User: A tryptophan sits in a loop between helices on my target, a pathogenicity locus protein from Burkholderiales. I have a nanobody to pair with it.

Target sequence: MFSQKSPTTSSSEYTAAIEDLQRIPGVGPSIAQDLYEQGWRRVDELKGVDPQALYQRQCELQGGHVDRCRLYVARCAVYFAESPHPDPEKLKWWNWKHGH

Starting nanobody: QVQLQESGGGLVQAGGSLRLSCAASGTDVEDDVMGWYRQAPGKEREFVATILRLGRINYADSVKGRFTISRDNAKNTVYLQMNSLKPEDTAVYYCAVLLRPSRPGGSRFDYWGQGTQVTVSS

This is the structural model for those sequences.
């Protein structure tokens, strides 16, 4: 049996959150849903967040290993959220393998 | 203030079943990520199951097919149905909650119950 969606979340609010979160480079529908489940609703909420904490939280929610590239995506995501004029090279999530 | 109270533990023979309950106050379980963890003597606490805000469920490989997590929003309670119990399932079982972050850069709180003992005899 499927669990019910929270009564405080409408279909349009869910759709808007998923669309906004997908603005992040490297974030498609699946990763956007993961961020939603962590409690994030908008890209600007990621300002000041530790990318390691985003990665760690996803491991906890899934109860196991999460591919390391998700940490690189998390680093890129926080940079994107914090940067009004982002460097195009830093929007390539694979460039975040070494944390820079 | 969030409080979690586990109940339903006890002594059961291998192959038996138990249902654990986690009653929550100070938060609505339908708005949170809820989970079950366990700790056997001399071992680190390990993941058992989570139920996410939109109803997605994750299980540890060691319990898949035997344990079922569920949520009753009207009773503000999360359950763990444990079937086909093995002596290896003997542990203190803890309920945990992960609250939704409130705002950008906001804090998250993890709350744990006091635990309920499950003992499976061979």
């Amino acid at each position: 049996m499927f669990s019910q969606k929270s009564p405080t979340t409408s279909s349009s609010e869910y759709t808007a959150a998923i669309e906004d979160l997908q603005r992040i480079p490297g974030v498609g529908p699946s990763i956007a849903q993961d961020l939603y489940e962590q409690g994030w609703r908008r890209v600007d909420e990621l300002k000041g967040v530790d990318p390691q904490a985003l990665y760690q939280r996803q491991c906890e929610l899934q109860g196991g290993h999460v591919d390391r590239c998700r940490l690189y995506v998390a680093r890129c995501a926080v940079y994107f959220a914090e940067s009004p004029h982002p460097d195009p090279e830093k929007l390539k999530w694979w460039n975040w393998k070494h944390g820079h | 203030q969030v409080q979690l109270q586990e109940s339903g533990g006890g002594l059961v023979q291998a192959g038996g079943s138990l249902r654990l309950s986690c009653a929550a106050s100070g938060t609505d379980v339908e708005d949170d990520v809820m989970g079950w963890y366990r700790q056997a003597p001399g071992k680190e606490r390990e993941f058992v199951a989570t139920i996410l805000r939109l109803g997605r469920i994750n299980y540890a490989d060691s319990v898949k097919g035997r344990f079922t997590i569920s949520r009753d929003n009207a009773k503000n309670t999360v359950y763990l149905q444990m079937n086909s119990l093995k002596p290896e399932d003997t542990a203190v079982y803890y309920c945990a909650v992960l609250l939704r972050p409130s705002r950008p850069g906001g804090s998250r709180f993890d709350y744990w119950g006091q635990g309920t003992q499950v003992t499976v005899s061979s």

What can you tell me about the pair?

Model: The starting nanobody has no reliably predicted position on the target. All structures and outcomes here come from models, so experiments might disagree. Numbering runs sequentially along each chain, with no antibody scheme, and each step mutates the best design so far.

User: What does R53D do in the nanobody's CDR2?

Model: Predicted affinity is lower. The mutation turns a positive side chain negative, but neither version docks convincingly, so contacts cannot explain the drop.

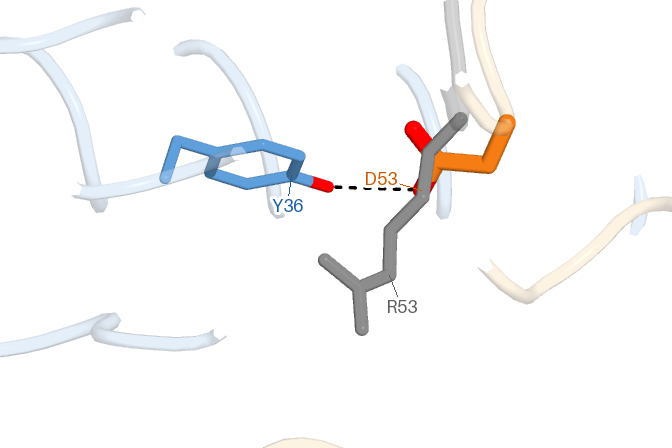
R53D near target Y36, with the old binder laid onto the new pose, the old side chain gray, the new one orange and target residues blue. The close-ups each come from a single predicted structure, whose polar contacts are dashed; a bond that most other predictions lack is treated as absent in the text.

User: And L54N, next door?

Model: It is expected to hurt. A hydrophobic side chain gives way to a polar amide, and the binding position stays uncertain.

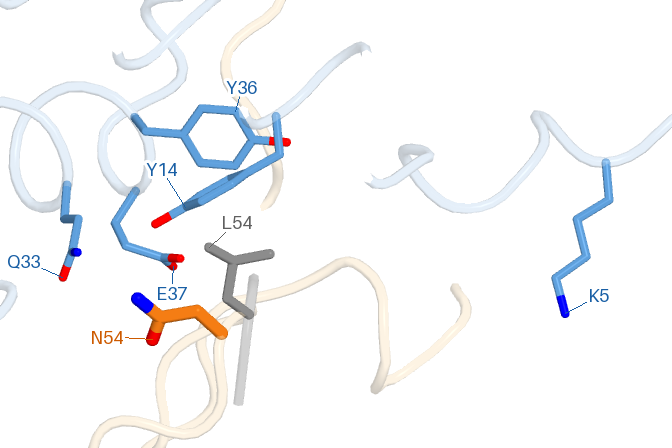
L54N with target Y14, Q33, Y36 and E37.

User: What about L54P?

Model: Proline also scores below the start. It restricts the backbone and removes a hydrogen-bond donor, though there are no dependable contacts to show whether that matters.

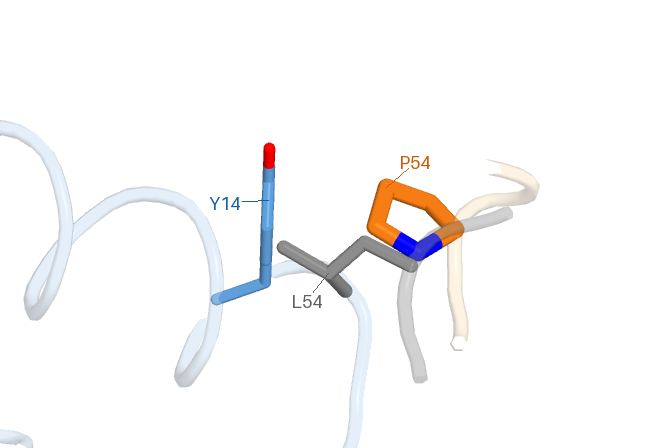
L54P near target Y14, with the old binder laid onto the new pose.

User: How does L52H fare in the same loop?

Model: Predicted affinity is lower with this polar ring in place of leucine. The placement is unresolved before and after, and the starting sequence stays.

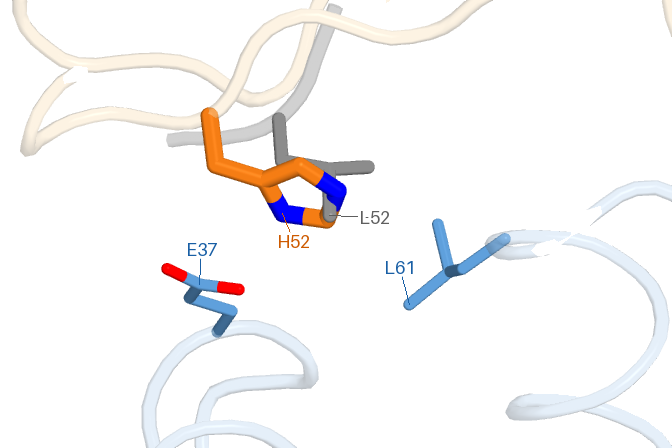
L52H with target E37 and L61.

User: What happens with R108S in CDR3?

Model: It scores above the start and becomes the best design so far. The nanobody now has a credible position, with its S108 grazing target R57 and E60. Such light contact suggests that the gain comes from removing arginine, whose bulk or charge may sit poorly beside target R57.

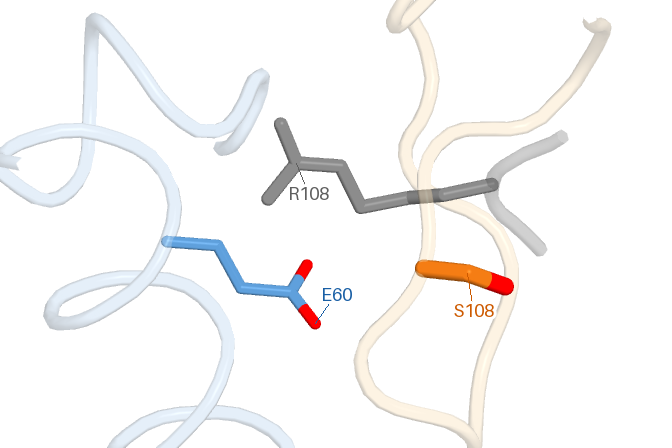
R108S near target E60, with the old binder laid onto the new pose.

User: With S108 in place, what does its neighbor S107L do?

Model: Predicted affinity is about the same. Serine only brushes target E60, while leucine rests against the loop tryptophan, target W40. That hydrophobic contact brings no net gain, so serine stays.

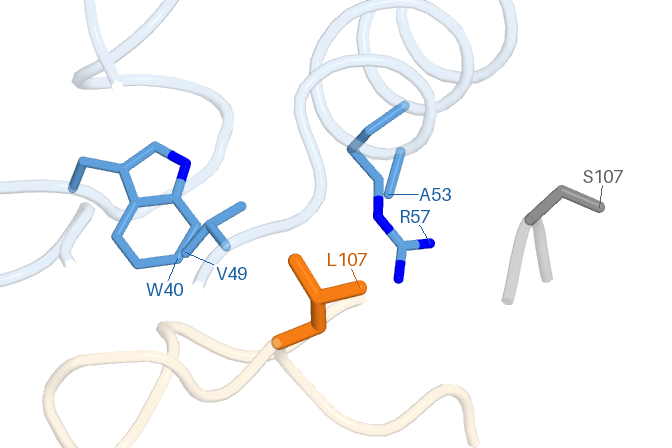
S107L with target W40, V49, A53 and R57, the old binder laid onto the new pose.

User: Back in CDR2, how about L52F?

Model: This is expected to hurt. The nanobody's L52 nestles against target E37 and L61, and with phenylalanine the docking becomes uncertain. Since histidine also loses, the spot may suit a branched aliphatic side chain better than a ring.

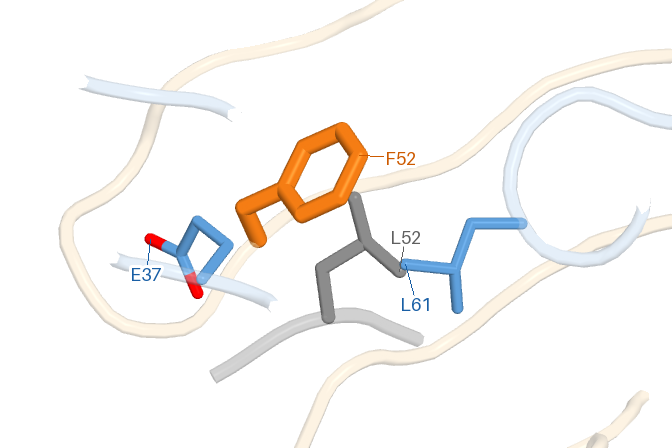
L52F with target E37 and L61.

User: What does V33I do in CDR1?

Model: It scores below the best design so far. Valine lies against target L61, whereas isoleucine leaves no trustworthy placement. Both are hydrophobic, so the extra carbon may crowd a snug fit.

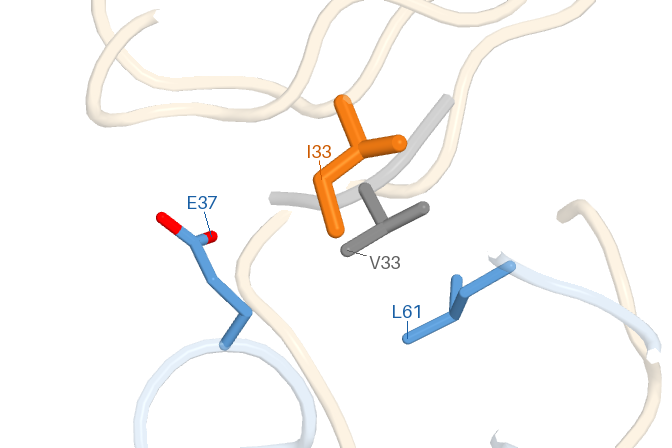
V33I with target E37 and L61.

User: And T50P, in CDR2?

Model: Predicted affinity is lower. The nanobody's T50 hydrogen-bonds to the backbone of target L61, and the proline variant has no clear binding position. Proline cannot donate that bond and may also distort the local backbone.

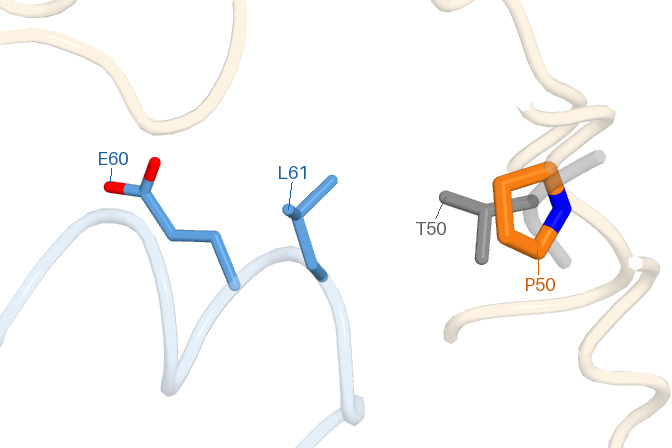
T50P with target E60 and L61.

User: What comes of G106Y in CDR3?

Model: It scores level with the best design so far. Glycine skims target A53 and R57, and tyrosine makes no consistent contact, so the ring seems to find nothing to hold.

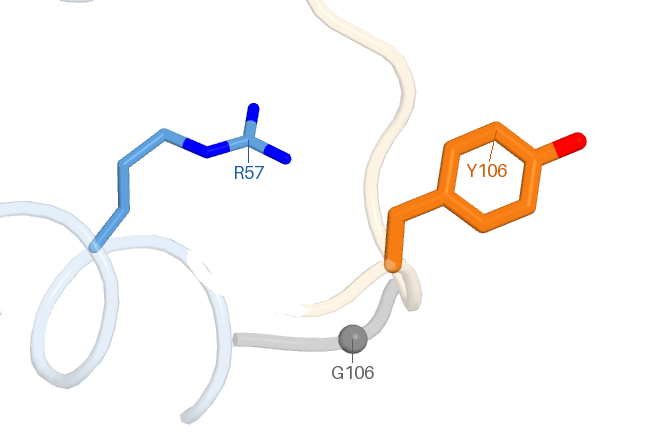
G106Y near target R57.

User: And G106S?

Model: Again, little change is expected. Serine keeps only a faint touch on target R57. With small and large replacements both tolerated, this position looks peripheral, and glycine remains.

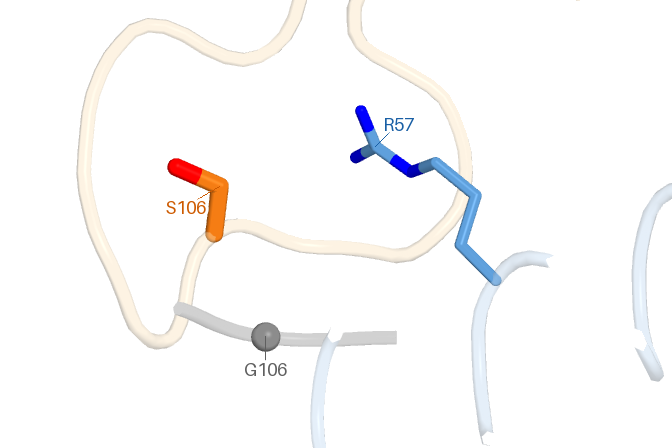
G106S near target R57.

User: What about S107G?

Model: Predicted affinity hardly moves. Serine's glancing contact with target E60 gives way to a backbone hydrogen bond with target R57. As with leucine here, a new contact does not improve the design, so it is not kept.

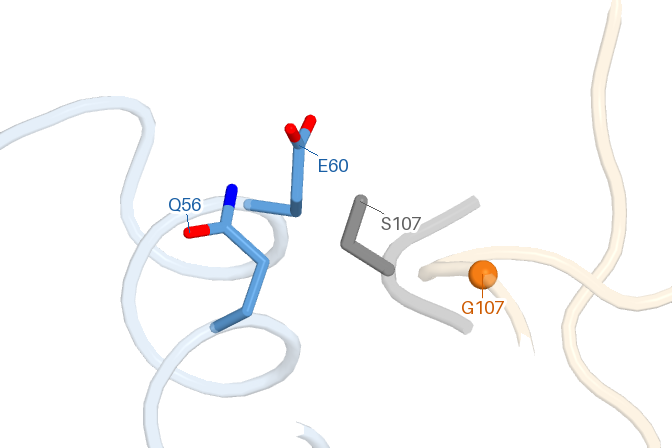
S107G with target Q56 and E60.

User: How does L54S fare in CDR2?

Model: It scores below the best design so far. The nanobody's L54 sits against target Y14, Y36 and E37, and makes a backbone hydrogen bond to that glutamate. With serine the placement becomes unreliable, plausibly because it is too small and polar to cover the tyrosines.

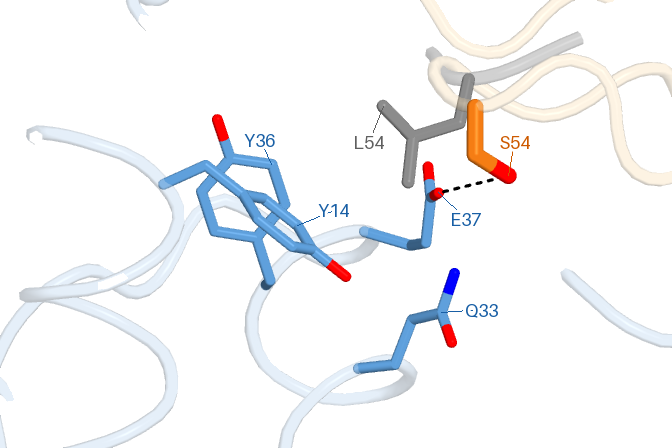
L54S with target Y14, Q33, Y36 and E37.

User: What does G105R do in CDR3?

Model: It is expected neither to help nor to hurt. Glycine lightly meets target A53 and R57, and arginine just reaches target W40 and R57. Elsewhere, the nanobody's T50 gains packing against target L61, and its S108 against target E60, without a net benefit. Glycine stays.

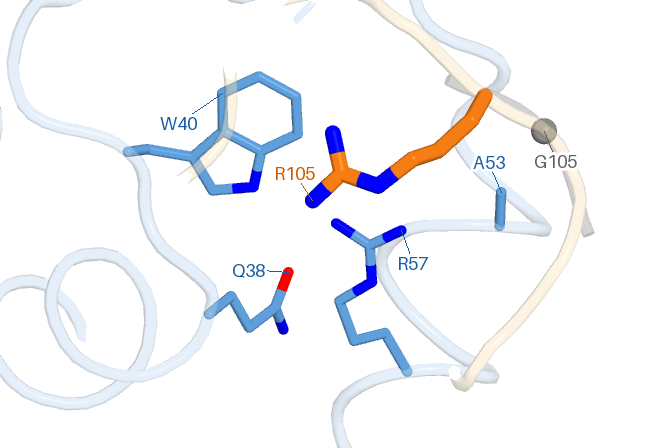
G105R with target Q38, W40, A53 and R57.

User: And L98T, near the start of that loop?

Model: Predicted affinity is much lower. Leucine fits against target Q38, R57 and L61, and with threonine the model cannot place the nanobody reliably. The shorter, more polar side chain probably leaves a gap against the target leucine and the nonpolar stems of the other two.

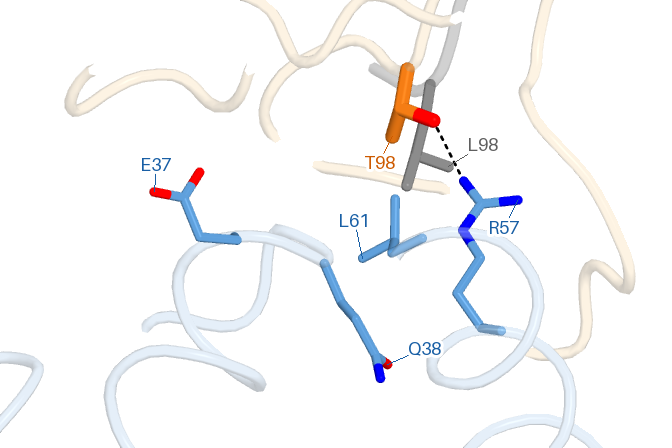
L98T with target E37, Q38, R57 and L61.

User: What about L54F in CDR2?

Model: It is expected to hurt. Leucine's contacts with target Y14, Y36 and E37 give way to an uncertain docking. Asparagine, proline, serine and phenylalanine all score below leucine, which suggests that its shape matters as well as its hydrophobicity.

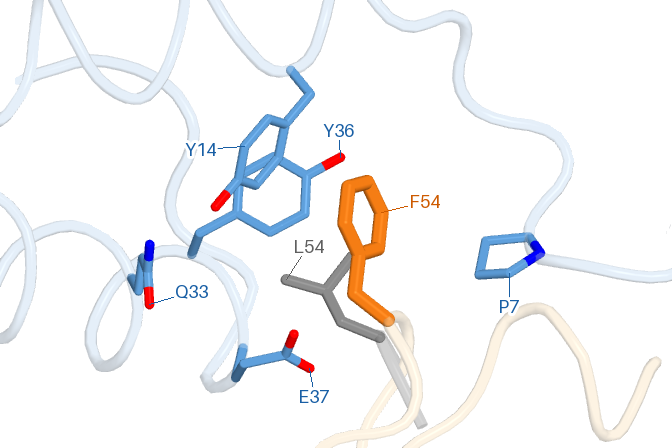
L54F with target Y14, Q33, Y36 and E37.

User: What happens with P104R in CDR3?

Model: Predicted affinity is much higher, and the mutation is kept. Proline has no lasting target contact, and arginine only grazes target D50 and A53, but the nanobody shifts position. Its R103 gains hydrogen bonds to the backbone of target E45 and K47, and its R100 gains a backbone hydrogen bond to target R57.

That R100 also leaves target G39 and moves away from the like charge of target R41, while the nanobody's Y37 loses a hydrogen bond to the backbone of target E60. Removing the rigid proline may let CDR3 settle differently, though one variant cannot separate that from adding arginine.

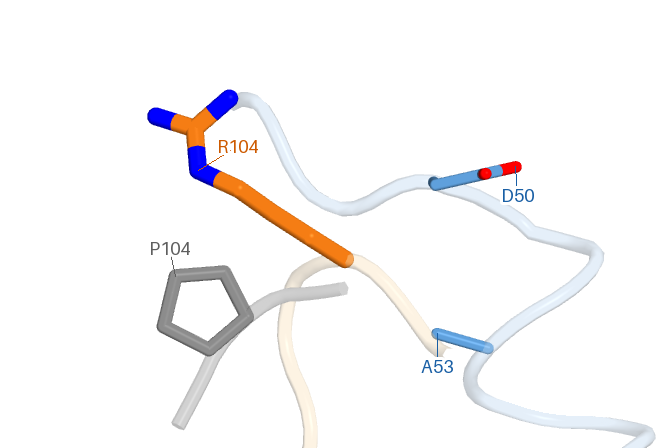
P104R with target D50 and A53.

User: Which design is best overall?

Model: The one with R108S and P104R. It scores far above the start, with moderate confidence in its modelled interface.

Final nanobody: QVQLQESGGGLVQAGGSLRLSCAASGTDVEDDVMGWYRQAPGKEREFVATILRLGRINYADSVKGRFTISRDNAKNTVYLQMNSLKPEDTAVYYCAVLLRPSRRGGSSFDYWGQGTQVTVSS

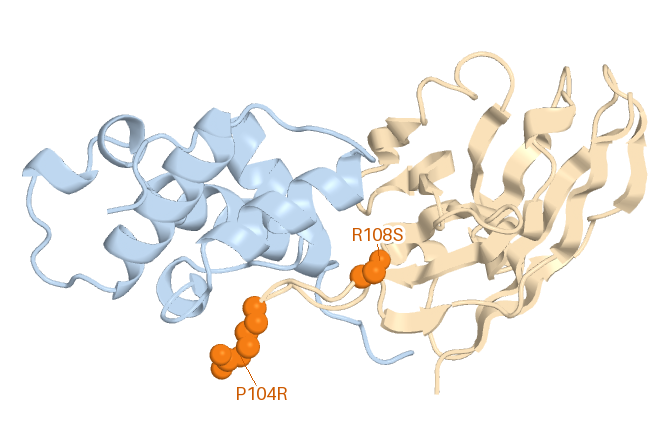
The final complex, with the target pale blue, the binder pale orange and the side chains that differ from the start as orange spheres.

User: So what does this target want from a binder?

Model: The predictions favor closely fitting aliphatic side chains against its helices. The nanobody's V33 and L52 meet target L61, its L54 covers target Y14 and Y36, and its L98 lies along target R57.

Polar contacts surround these. The nanobody's T50 and N58 hydrogen-bond to the backbone of target L61, its R53 bonds with target E37, and its R56 forms a salt bridge with target D34. In CDR3, P101 rests on target G39 and W40, while R103 reaches the backbone of target E45, K47 and D50. Of these positions, only nanobody 50 and 53 are tested directly.

The predictions also favor arginine over proline at nanobody position 104 and serine over arginine at 108, while the mutations at 105 to 107 make little difference. They argue against rings at 52, extra bulk at 33, proline at 50, aspartate at 53, and giving up leucine at 54 or 98.